# Tuning a minibinder against the endoribonuclease YbeY

YbeY is a bacterial endoribonuclease involved in ribosomal RNA maturation, and our target was the version from Cystobacterineae. The binding site spanned a few strands, a neighboring helix and a loop rich in proline and glycine.

Target sequence: MSSRRSSRSPPAGALTVLCSSKSAHATRLTQLAQSFAHTLKLGPSELSLSLVRDPAIRVLKREYFGIDAATDVLSFPAGDFPGPGPAPLGDIVISLDTAKRAAKDFGSTLEHELALYLAHGLLHLLGHDHQTKADARRMERLERQLLGHAGMLSRSDEL

Starting binder, 64 residues: MTEEQKQILRKNFSFMLRFAAKKLGEEALAEIKKTSKSFDDFFDKFADLVGENRDIFGFALKLL

Predicted complex (target, then binder):
């Protein structure tokens, strides 16, 4: 909550993250989302974030996307709303199980995979997509910028 | 709706909005959006709608 304490970084209150999960991963992802929002220069905004397991995300993907399969991340844009106040961006749902498998399969860290899924989901909420090769390359560059500004490009220091 | 249920609804707003559109039709939601002055105003009216239709939304709220 925003007390009037001086912070060296821009006020983190520009993005409010409503997280339904209690874990150290969820706390870190909340902080990363706020860093991403700052890098993207978002105005006052609200984001809902859930960190779930494969069964839960599979249900959501079947119900809302018509595909009966687990996935890494789902994004549900909130739409536009008039007037003052924080703009709701939408819901991001990330599978911890899928991230764990990806980290193992690609030789990366769980933290890196979760951060990538979060950046990917956030960019989708903001209207980016990857339907064309050009769009996909642009999203990948933006994801690198977000992770880089958040300090994630040096993940290999976990040798 | 209890305060706890409103918090759950807000934390899952976008897919609950889609669920409501599927069950109640988009016209009711469009009307609420049309008359709302802000997201918070819309959310309050949306929460009222959900509370008035607990037979439809009760299971979804428990799932979350």
């Amino acid at each position: 909550m925003s007390s009037r304490r001086s912070s060296r970084s821009p006020p983190a209150g520009a993005l409010t993250v409503l997280c339904s999960s209690k874990s150290a991963h969820a706390t870190r992802l909340t902080q990363l989302a706020q860093s991403f929002a700052h890098t993207l220069k978002l105005g006052p905004s609200e984001l809902s974030l859930s960190l779930v397991r494969d069964p839960a995300i599979r249900v959501l993907k079947r119900e809302y996307f018509g595909i009966d399969a687990a996935t890494d991340v789902l994004s549900f844009p909130a739409g536009d709303f008039p007037g003052p106040g924080p703009a709701p961006l939408g819901d991001i749902v990330i599978s911890l199980d899928t991230a764990k498998r990806a980290a193992k399969d690609f030789g990366s860290t769980l933290e890196h995979e979760l951060a990538l899924y979060l950046a990917h989901g956030l960019l989708h909420l903001l209207g980016h997509d990857h339907q064309t090769k050009a769009d996909a390359r642009r999203m990948e560059r933006l994801e690198r910028q977000l992770l880089g500004h958040a300090g994630m490009l040096s993940r290999s220091d976990e040798l | 709706m209890t305060e706890e249920q409103k918090q759950i609804l807000r934390k899952n707003f976008s897919f609950m909005l889609r669920f409501a559109a599927k069950k109640l039709g988009e016209e009711a939601l469009a009307e609420i959006k049309k008359t709302s002055k802000s997201f918070d105003d819309f959310f309050d009216k949306f929460a009222d709608l959900v509370g008035e239709n607990r037979d439809i939304f009760g299971f979804a709220l428990k799932l979350l």

All structures and effects here came from computation, not from experiment.

The binder's first helix made most of the starting contacts, running from the target's Leu18 and Glu46 across Phe76 to Tyr64. The binder's Phe13, Lys33, Phe39 and Phe42 gathered around Phe81 in the target's loop. Each step applied edits to the best design so far, called the template.

## The Phe81 loop and the first helix

Step 1 paired F19M with K33R, and the modelled interface was plausibly as stable as before. Binder position 19 only grazed the target's Tyr64 either way. Arg33 lost lysine's hydrogen bond to the target's Asp80 backbone and most of its contact with Phe81, but kept the positive charge. The template stayed.

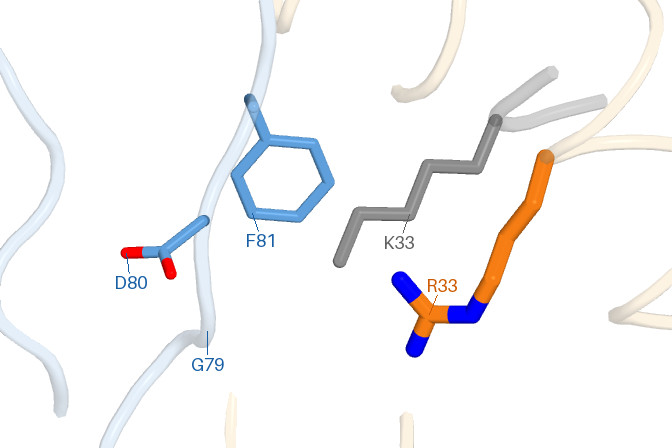
K33R beside the target's Gly79, Asp80 and Phe81, with the old side chain gray, the new one orange and target residues blue. Dashes in these pictures mark polar contacts in a single prediction; the text goes by what most predictions agree on, which may be fewer bonds.

When step 2 put R10Q, F13A and R18K into the binder, predicted affinity fell sharply, and no reliable binding arrangement emerged. In the template, Arg10 formed a salt bridge with the target's Glu46, Phe13 lay against Ala78 and Phe81, and Arg18 hydrogen-bonded to the Pro77 backbone. Losing the charge or the ring could have hurt, but the effects were inseparable.

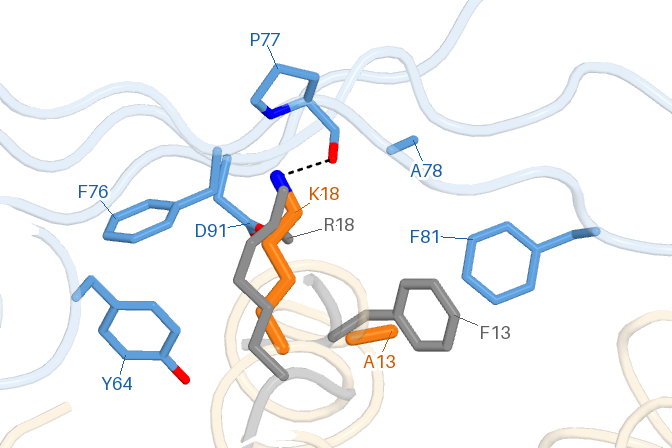
R18K and F13A near the target's Tyr64, Phe76, Pro77, Ala78 and Phe81.

With S14Y and F39L in step 3, the predicted interaction was undermined and the binder's placement became uncertain. Its Ser14 had nestled against the target's Phe76, Gly90 and Asp91, hydrogen-bonding to the Phe76 backbone, where tyrosine may have been too large. Leucine also removed the ring that had met the target's Phe81 and Pro88.

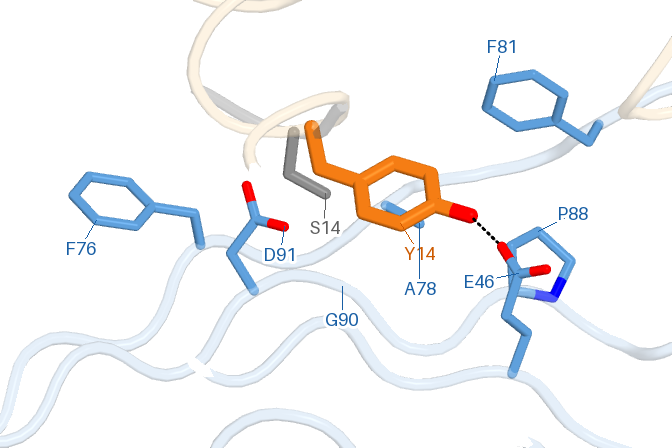
S14Y among the target's Phe76, Ala78, Gly90 and Asp91.

Step 4, K33Q alone, was a predicted setback, with no dependable model of the complex. Since arginine had been tolerated in step 1, the binder may have benefited from a positive charge near the target's acidic Asp80, which glutamine could not supply.

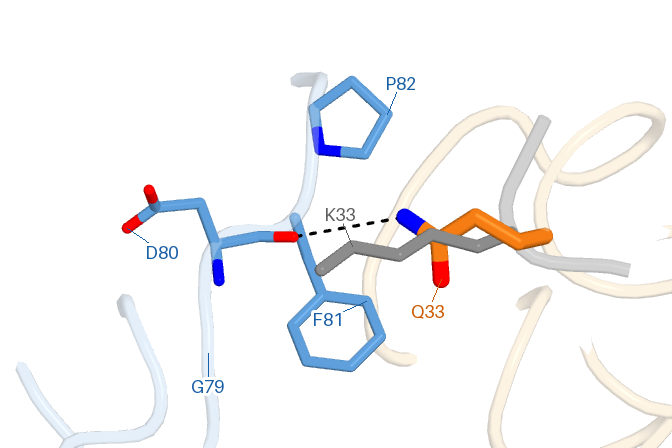
K33Q beside the target's Asp80, Phe81 and Pro82.

After K11Q, R18L and S38D in step 5, the modelled interface was plausibly more stable. The binder's Gln11 preserved contacts with the target's Ser20 and Ser48. Its Leu18 gave up the Pro77 hydrogen bond but still lay against Tyr64 and Phe76, a natural setting for a nonpolar side chain. Its Asp38 settled against the target's Gly83, and its Lys22 gained a hydrogen bond to the Glu63 backbone. No single edit could take the credit, and all three entered the template.

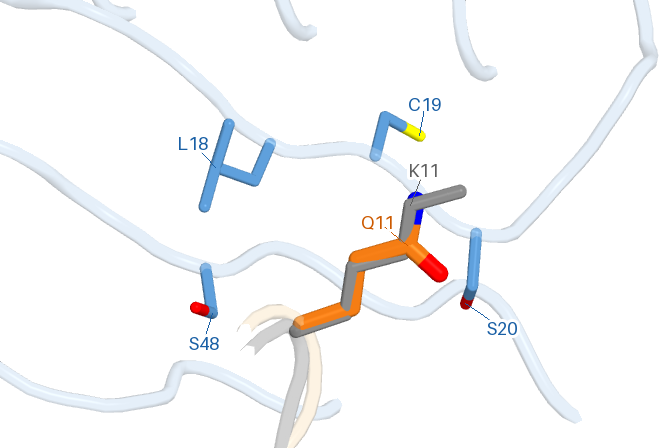
K11Q near the target's Leu18, Cys19, Ser20 and Ser48.

## Around Phe76 and the strands

When step 6 introduced F15I, predicted affinity rose substantially. Like phenylalanine, the binder's Ile15 touched the target's Leu60, Tyr64 and Phe76, and it added packing against Asp91, although a backbone hydrogen bond with Tyr64 disappeared. The compact, branched side chain probably fitted this largely hydrophobic patch better than a flat ring. F15I joined the template.

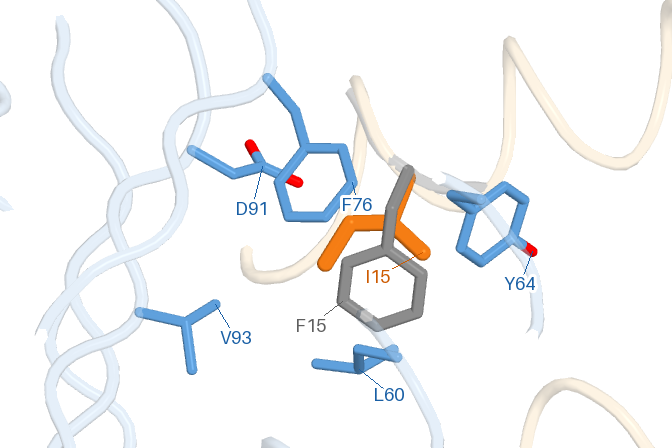
F15I among the target's Leu60, Tyr64, Phe76, Asp91 and Val93.

E52R, in step 7, left the predicted interaction undisturbed. This position in the binder's third helix had no lasting contact with the target before or after, which probably explained why reversing its charge mattered so little. The edit was not kept.

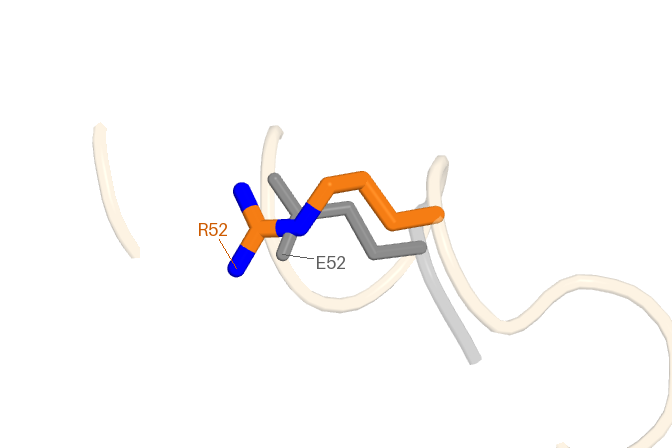
E52R, with no target residue near enough to draw.

Step 8, F39Y, came out as a neutral change in the prediction. The binder's Tyr39 kept the ring against the target's Phe81 and Pro88 and added a hydrogen bond to Glu46, while Ile15 lost its packing on the target's Tyr64. An extra hydrogen bond need not pay, since polar groups must shed water to form it. Phe39 remained.

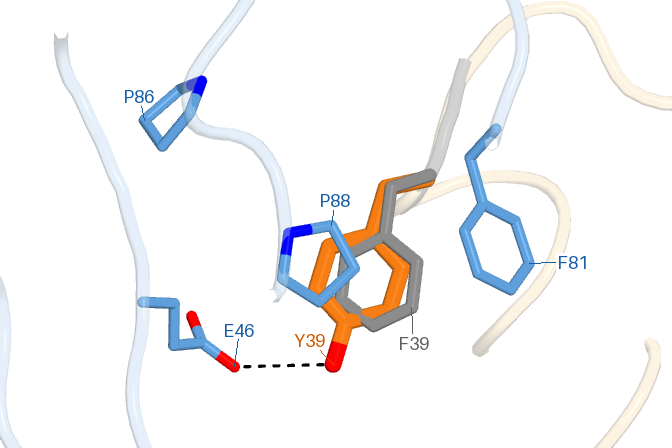
F39Y beside the target's Glu46, Phe81 and Pro88.

After F13Y, I15V and L63I in step 9, the modelled interface was plausibly far less stable, and its geometry was unreliable. Tyrosine brought a hydroxyl to the nonpolar contact with the target's Ala78 and Phe81, while valine may have underfilled the patch by Leu60 and Phe76. The binder's Leu63 had made no persistent contact.

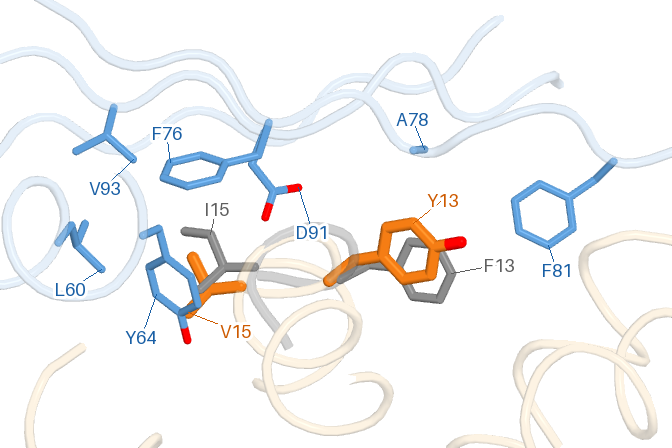
I15V and F13Y, overlaid on the template's pose, near the target's Leu60, Tyr64, Phe76 and Phe81.

When step 10 brought in Q11R and L63Y, predicted affinity held. The binder's Arg11 traded the target's Ser20 for Leu18 and kept the backbone hydrogen bond with Ser48, which needed no particular side chain. Its Tyr63 reached the target's Val59 without evident benefit. Neither edit was kept.

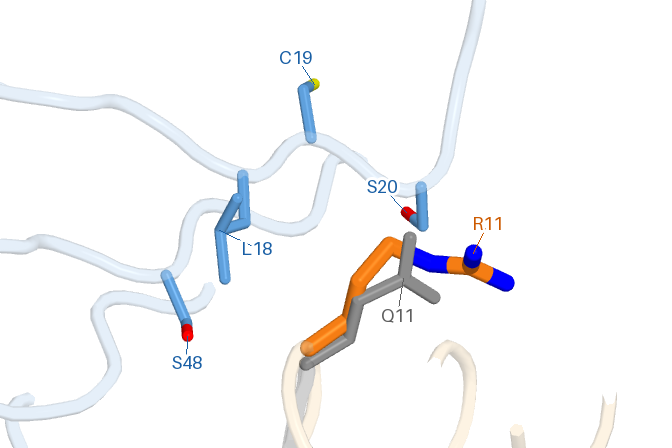
Q11R near the target's Leu18, Ser20 and Ser48.

## Along the Asp80 to Pro84 loop

With S14N, K33R and D38M in step 11, the predicted interaction was severely undermined, and the binder found no convincing placement. Arg33 had been tolerated earlier, so suspicion fell on the other edits. Asparagine may have crowded serine's niche by the target's Phe76 and Gly90, and methionine put a longer, nonpolar chain beside Gly83.

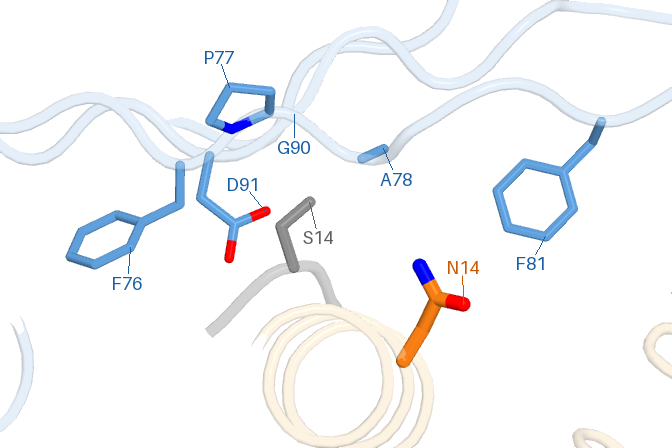
S14N, overlaid on the template's pose, by the target's Phe76, Gly90 and Asp91.

Step 12 combined L17K, K37H and F42E, a large predicted setback. Binder positions 17 and 37 only brushed the target before and after. Glu42 touched the target's Pro82 instead of Phe81, replacing an aromatic partner with a charge, a likely cost. The binder's Arg10 and Ser14 also lost hydrogen bonds to the target's Ser48 and Phe76.

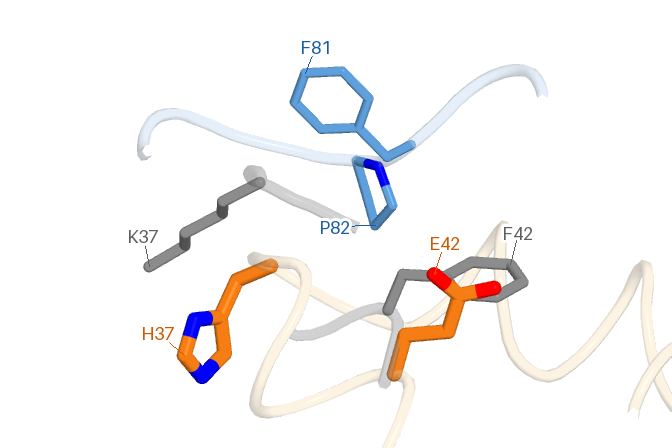
K37H and F42E beside the target's Phe81 and Pro82.

After N12G, F42M and L64W in step 13, the modelled interface was plausibly much less stable. The binder's Met42 still met the target's Phe81, and its Trp64 gained a hydrogen bond to Ser50, but Phe13 and Lys33 lost their packing on Ala78 and Phe81, respectively. Position 12 had made little contact, though glycine there may have loosened the first helix.

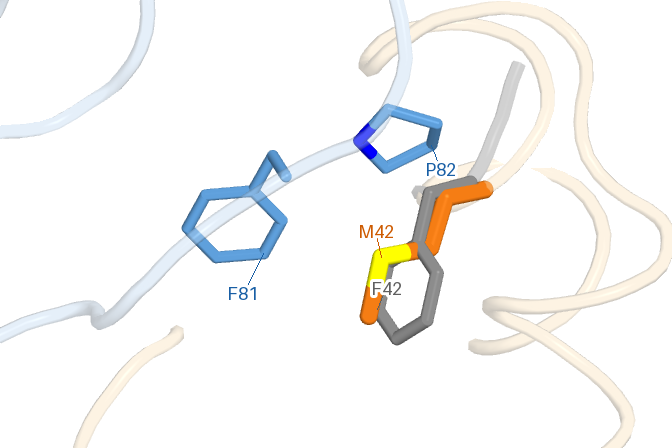
F42M beside the target's Phe81 and Pro82.

When step 14 put in L18M and K33F, predicted affinity dropped steeply. The binder's Met18 retained the target's Tyr64 and Phe76. Its Phe33 lay along Gly79, Asp80 and Phe81 but lacked lysine's charge and hydrogen bond, consistent with step 4. The first helix also lost packing against the target's Ser20, Ala78 and Gly90.

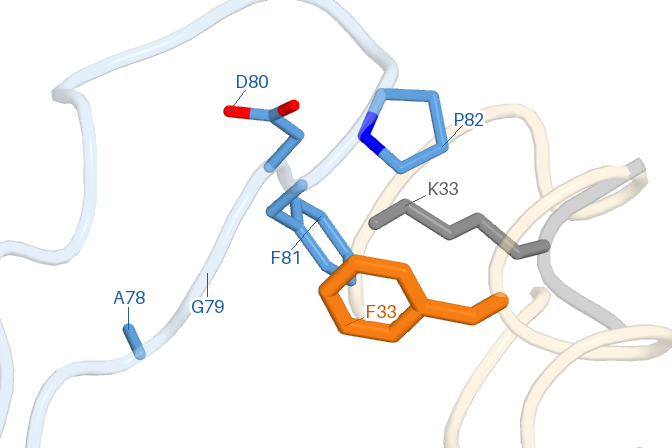
K33F along the target's Gly79, Asp80 and Phe81.

D38F alone, in step 15, strongly undermined the predicted interaction and left no trustworthy arrangement. Asp38 had sat in a binder loop against the target's Gly83. Serine and aspartate had both been accommodated there, so a bulky hydrophobic ring may have disturbed the binder's turn or crowded the target's loop.

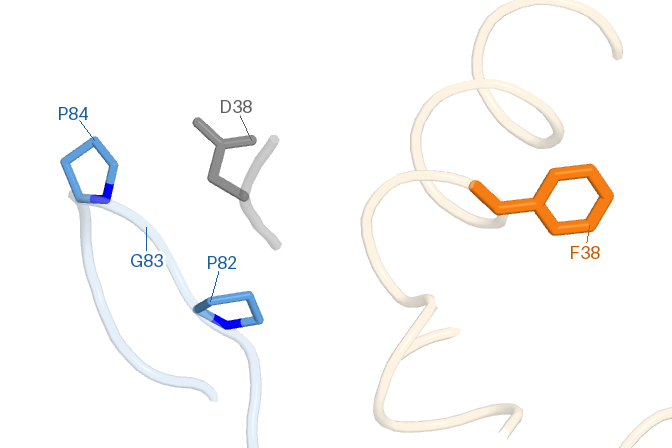
D38F, overlaid on the template's pose, near the target's Pro82, Gly83 and Pro84.

## The target's helix and the binder's flanks

Step 16, F19Y with A60I, was a predicted improvement. The binder's Phe19 had only skimmed the target's Tyr64, whereas Tyr19 rested against Glu63. Ile60 made no sustained target contact, but the neighboring Phe59 now packed against the target's Val59 and Leu60. Isoleucine may have repositioned the binder's fourth helix, though neither edit was tested alone. Both entered the template.

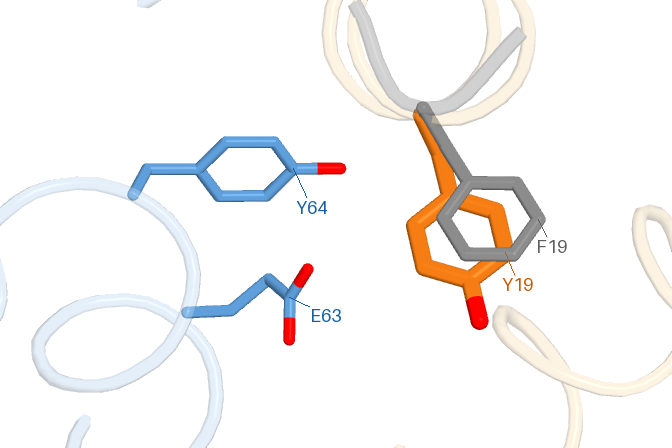
F19Y beside the target's Glu63 and Tyr64.

After L63M in step 17, the modelled interface was plausibly just as stable. The binder's Leu63 by now touched the target's Val59 and Leu60, and methionine kept only Leu60. One flexible nonpolar chain apparently served about as well as another, and leucine stayed.

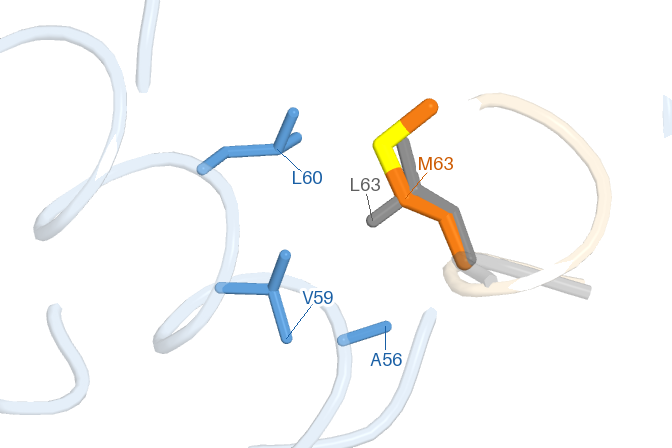
L63M near the target's Ala56, Val59 and Leu60.

When step 18 introduced S36P and L63F, predicted affinity fell a long way. The binder's Pro36 made closer contact with the target's Pro82, while its Phe63 kept Val59 but lost Leu60. Hydrogen bonds to the target's Ser48 and Phe76 vanished, as did Lys33's packing on Phe81. Proline's rigidity or the larger ring may have shifted the binder.

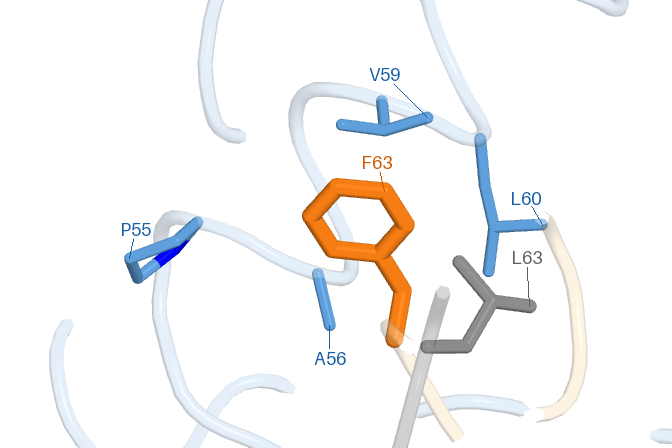
L63F near the target's Ala56, Val59 and Leu60.

With Q11E, N12D and K33W in step 19, the predicted interaction was badly undermined, and the docking could not be trusted. The edits added negative charge to the binder near the target's Ser48 and acidic Asp91, and removed the positive charge near Asp80. Either change could have been unfavorable.

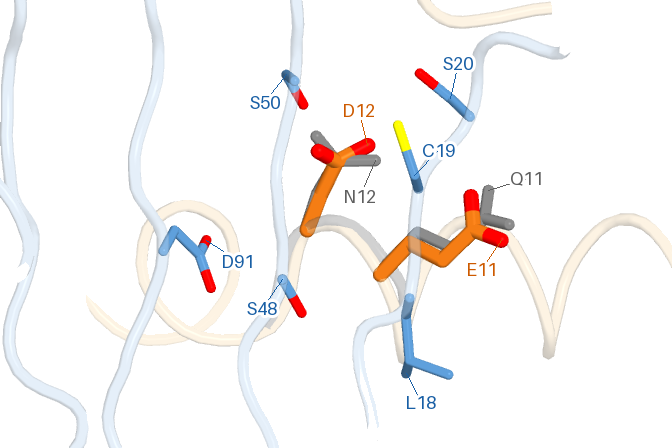
Q11E and N12D, overlaid on the template's pose, near the target's Ser20, Ser48, Ser50 and Asp91.

## What this target wants

The best design was the template from step 16, carrying K11Q, F15I, R18L, F19Y, S38D and A60I. Its interface was modelled with confidence, and it was predicted to bind far better than the starting design.

Final binder: MTEEQKQILRQNFSIMLLYAAKKLGEEALAEIKKTSKDFDDFFDKFADLVGENRDIFGFILKLL

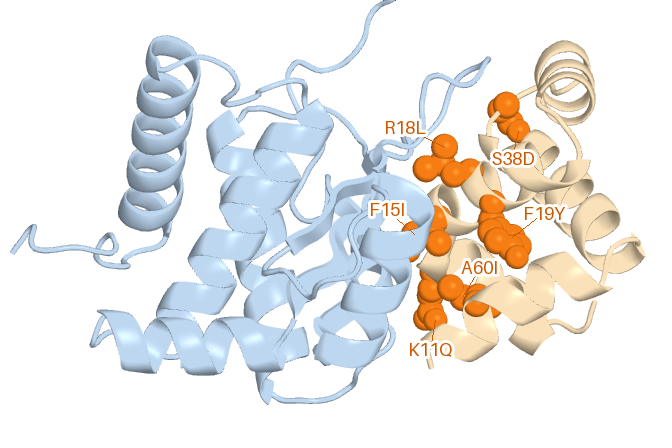
The final complex, with the target pale blue, the binder pale orange and side chains changed from the start as orange spheres.

The predictions favored a first helix fitted closely to the target, with Arg10 pairing with the target's Glu46, a small Ser14 bonding to the Phe76 backbone, and Ile15 filling the patch by Leu60, Tyr64 and Phe76. Around the target's Phe81, they favored aromatic rings at binder positions 13, 39 and 42, a positive charge at 33 and a small polar residue at 38. Evidence was clearest for positions 15, 33, 38 and 39, which were edited alone.

Along the target's helix, the favored design placed Tyr19 and a salt-bridging Lys22 against Glu63, and nonpolar Leu18, Phe59 and Leu63 over the surface formed by Val59, Leu60 and Tyr64. Binder positions 11 and 52 tolerated arginine, and 63 allowed some variety.

The predictions argued against removing the charge at binder position 33 or placing a bulky hydrophobic residue at 38. Less certainly, because these edits came in groups, they also disfavored enlarging Ser14, shrinking Ile15, stripping away the rings around the target's Phe81, adding acids at 11 and 12, and putting glycine at 12 or proline at 36.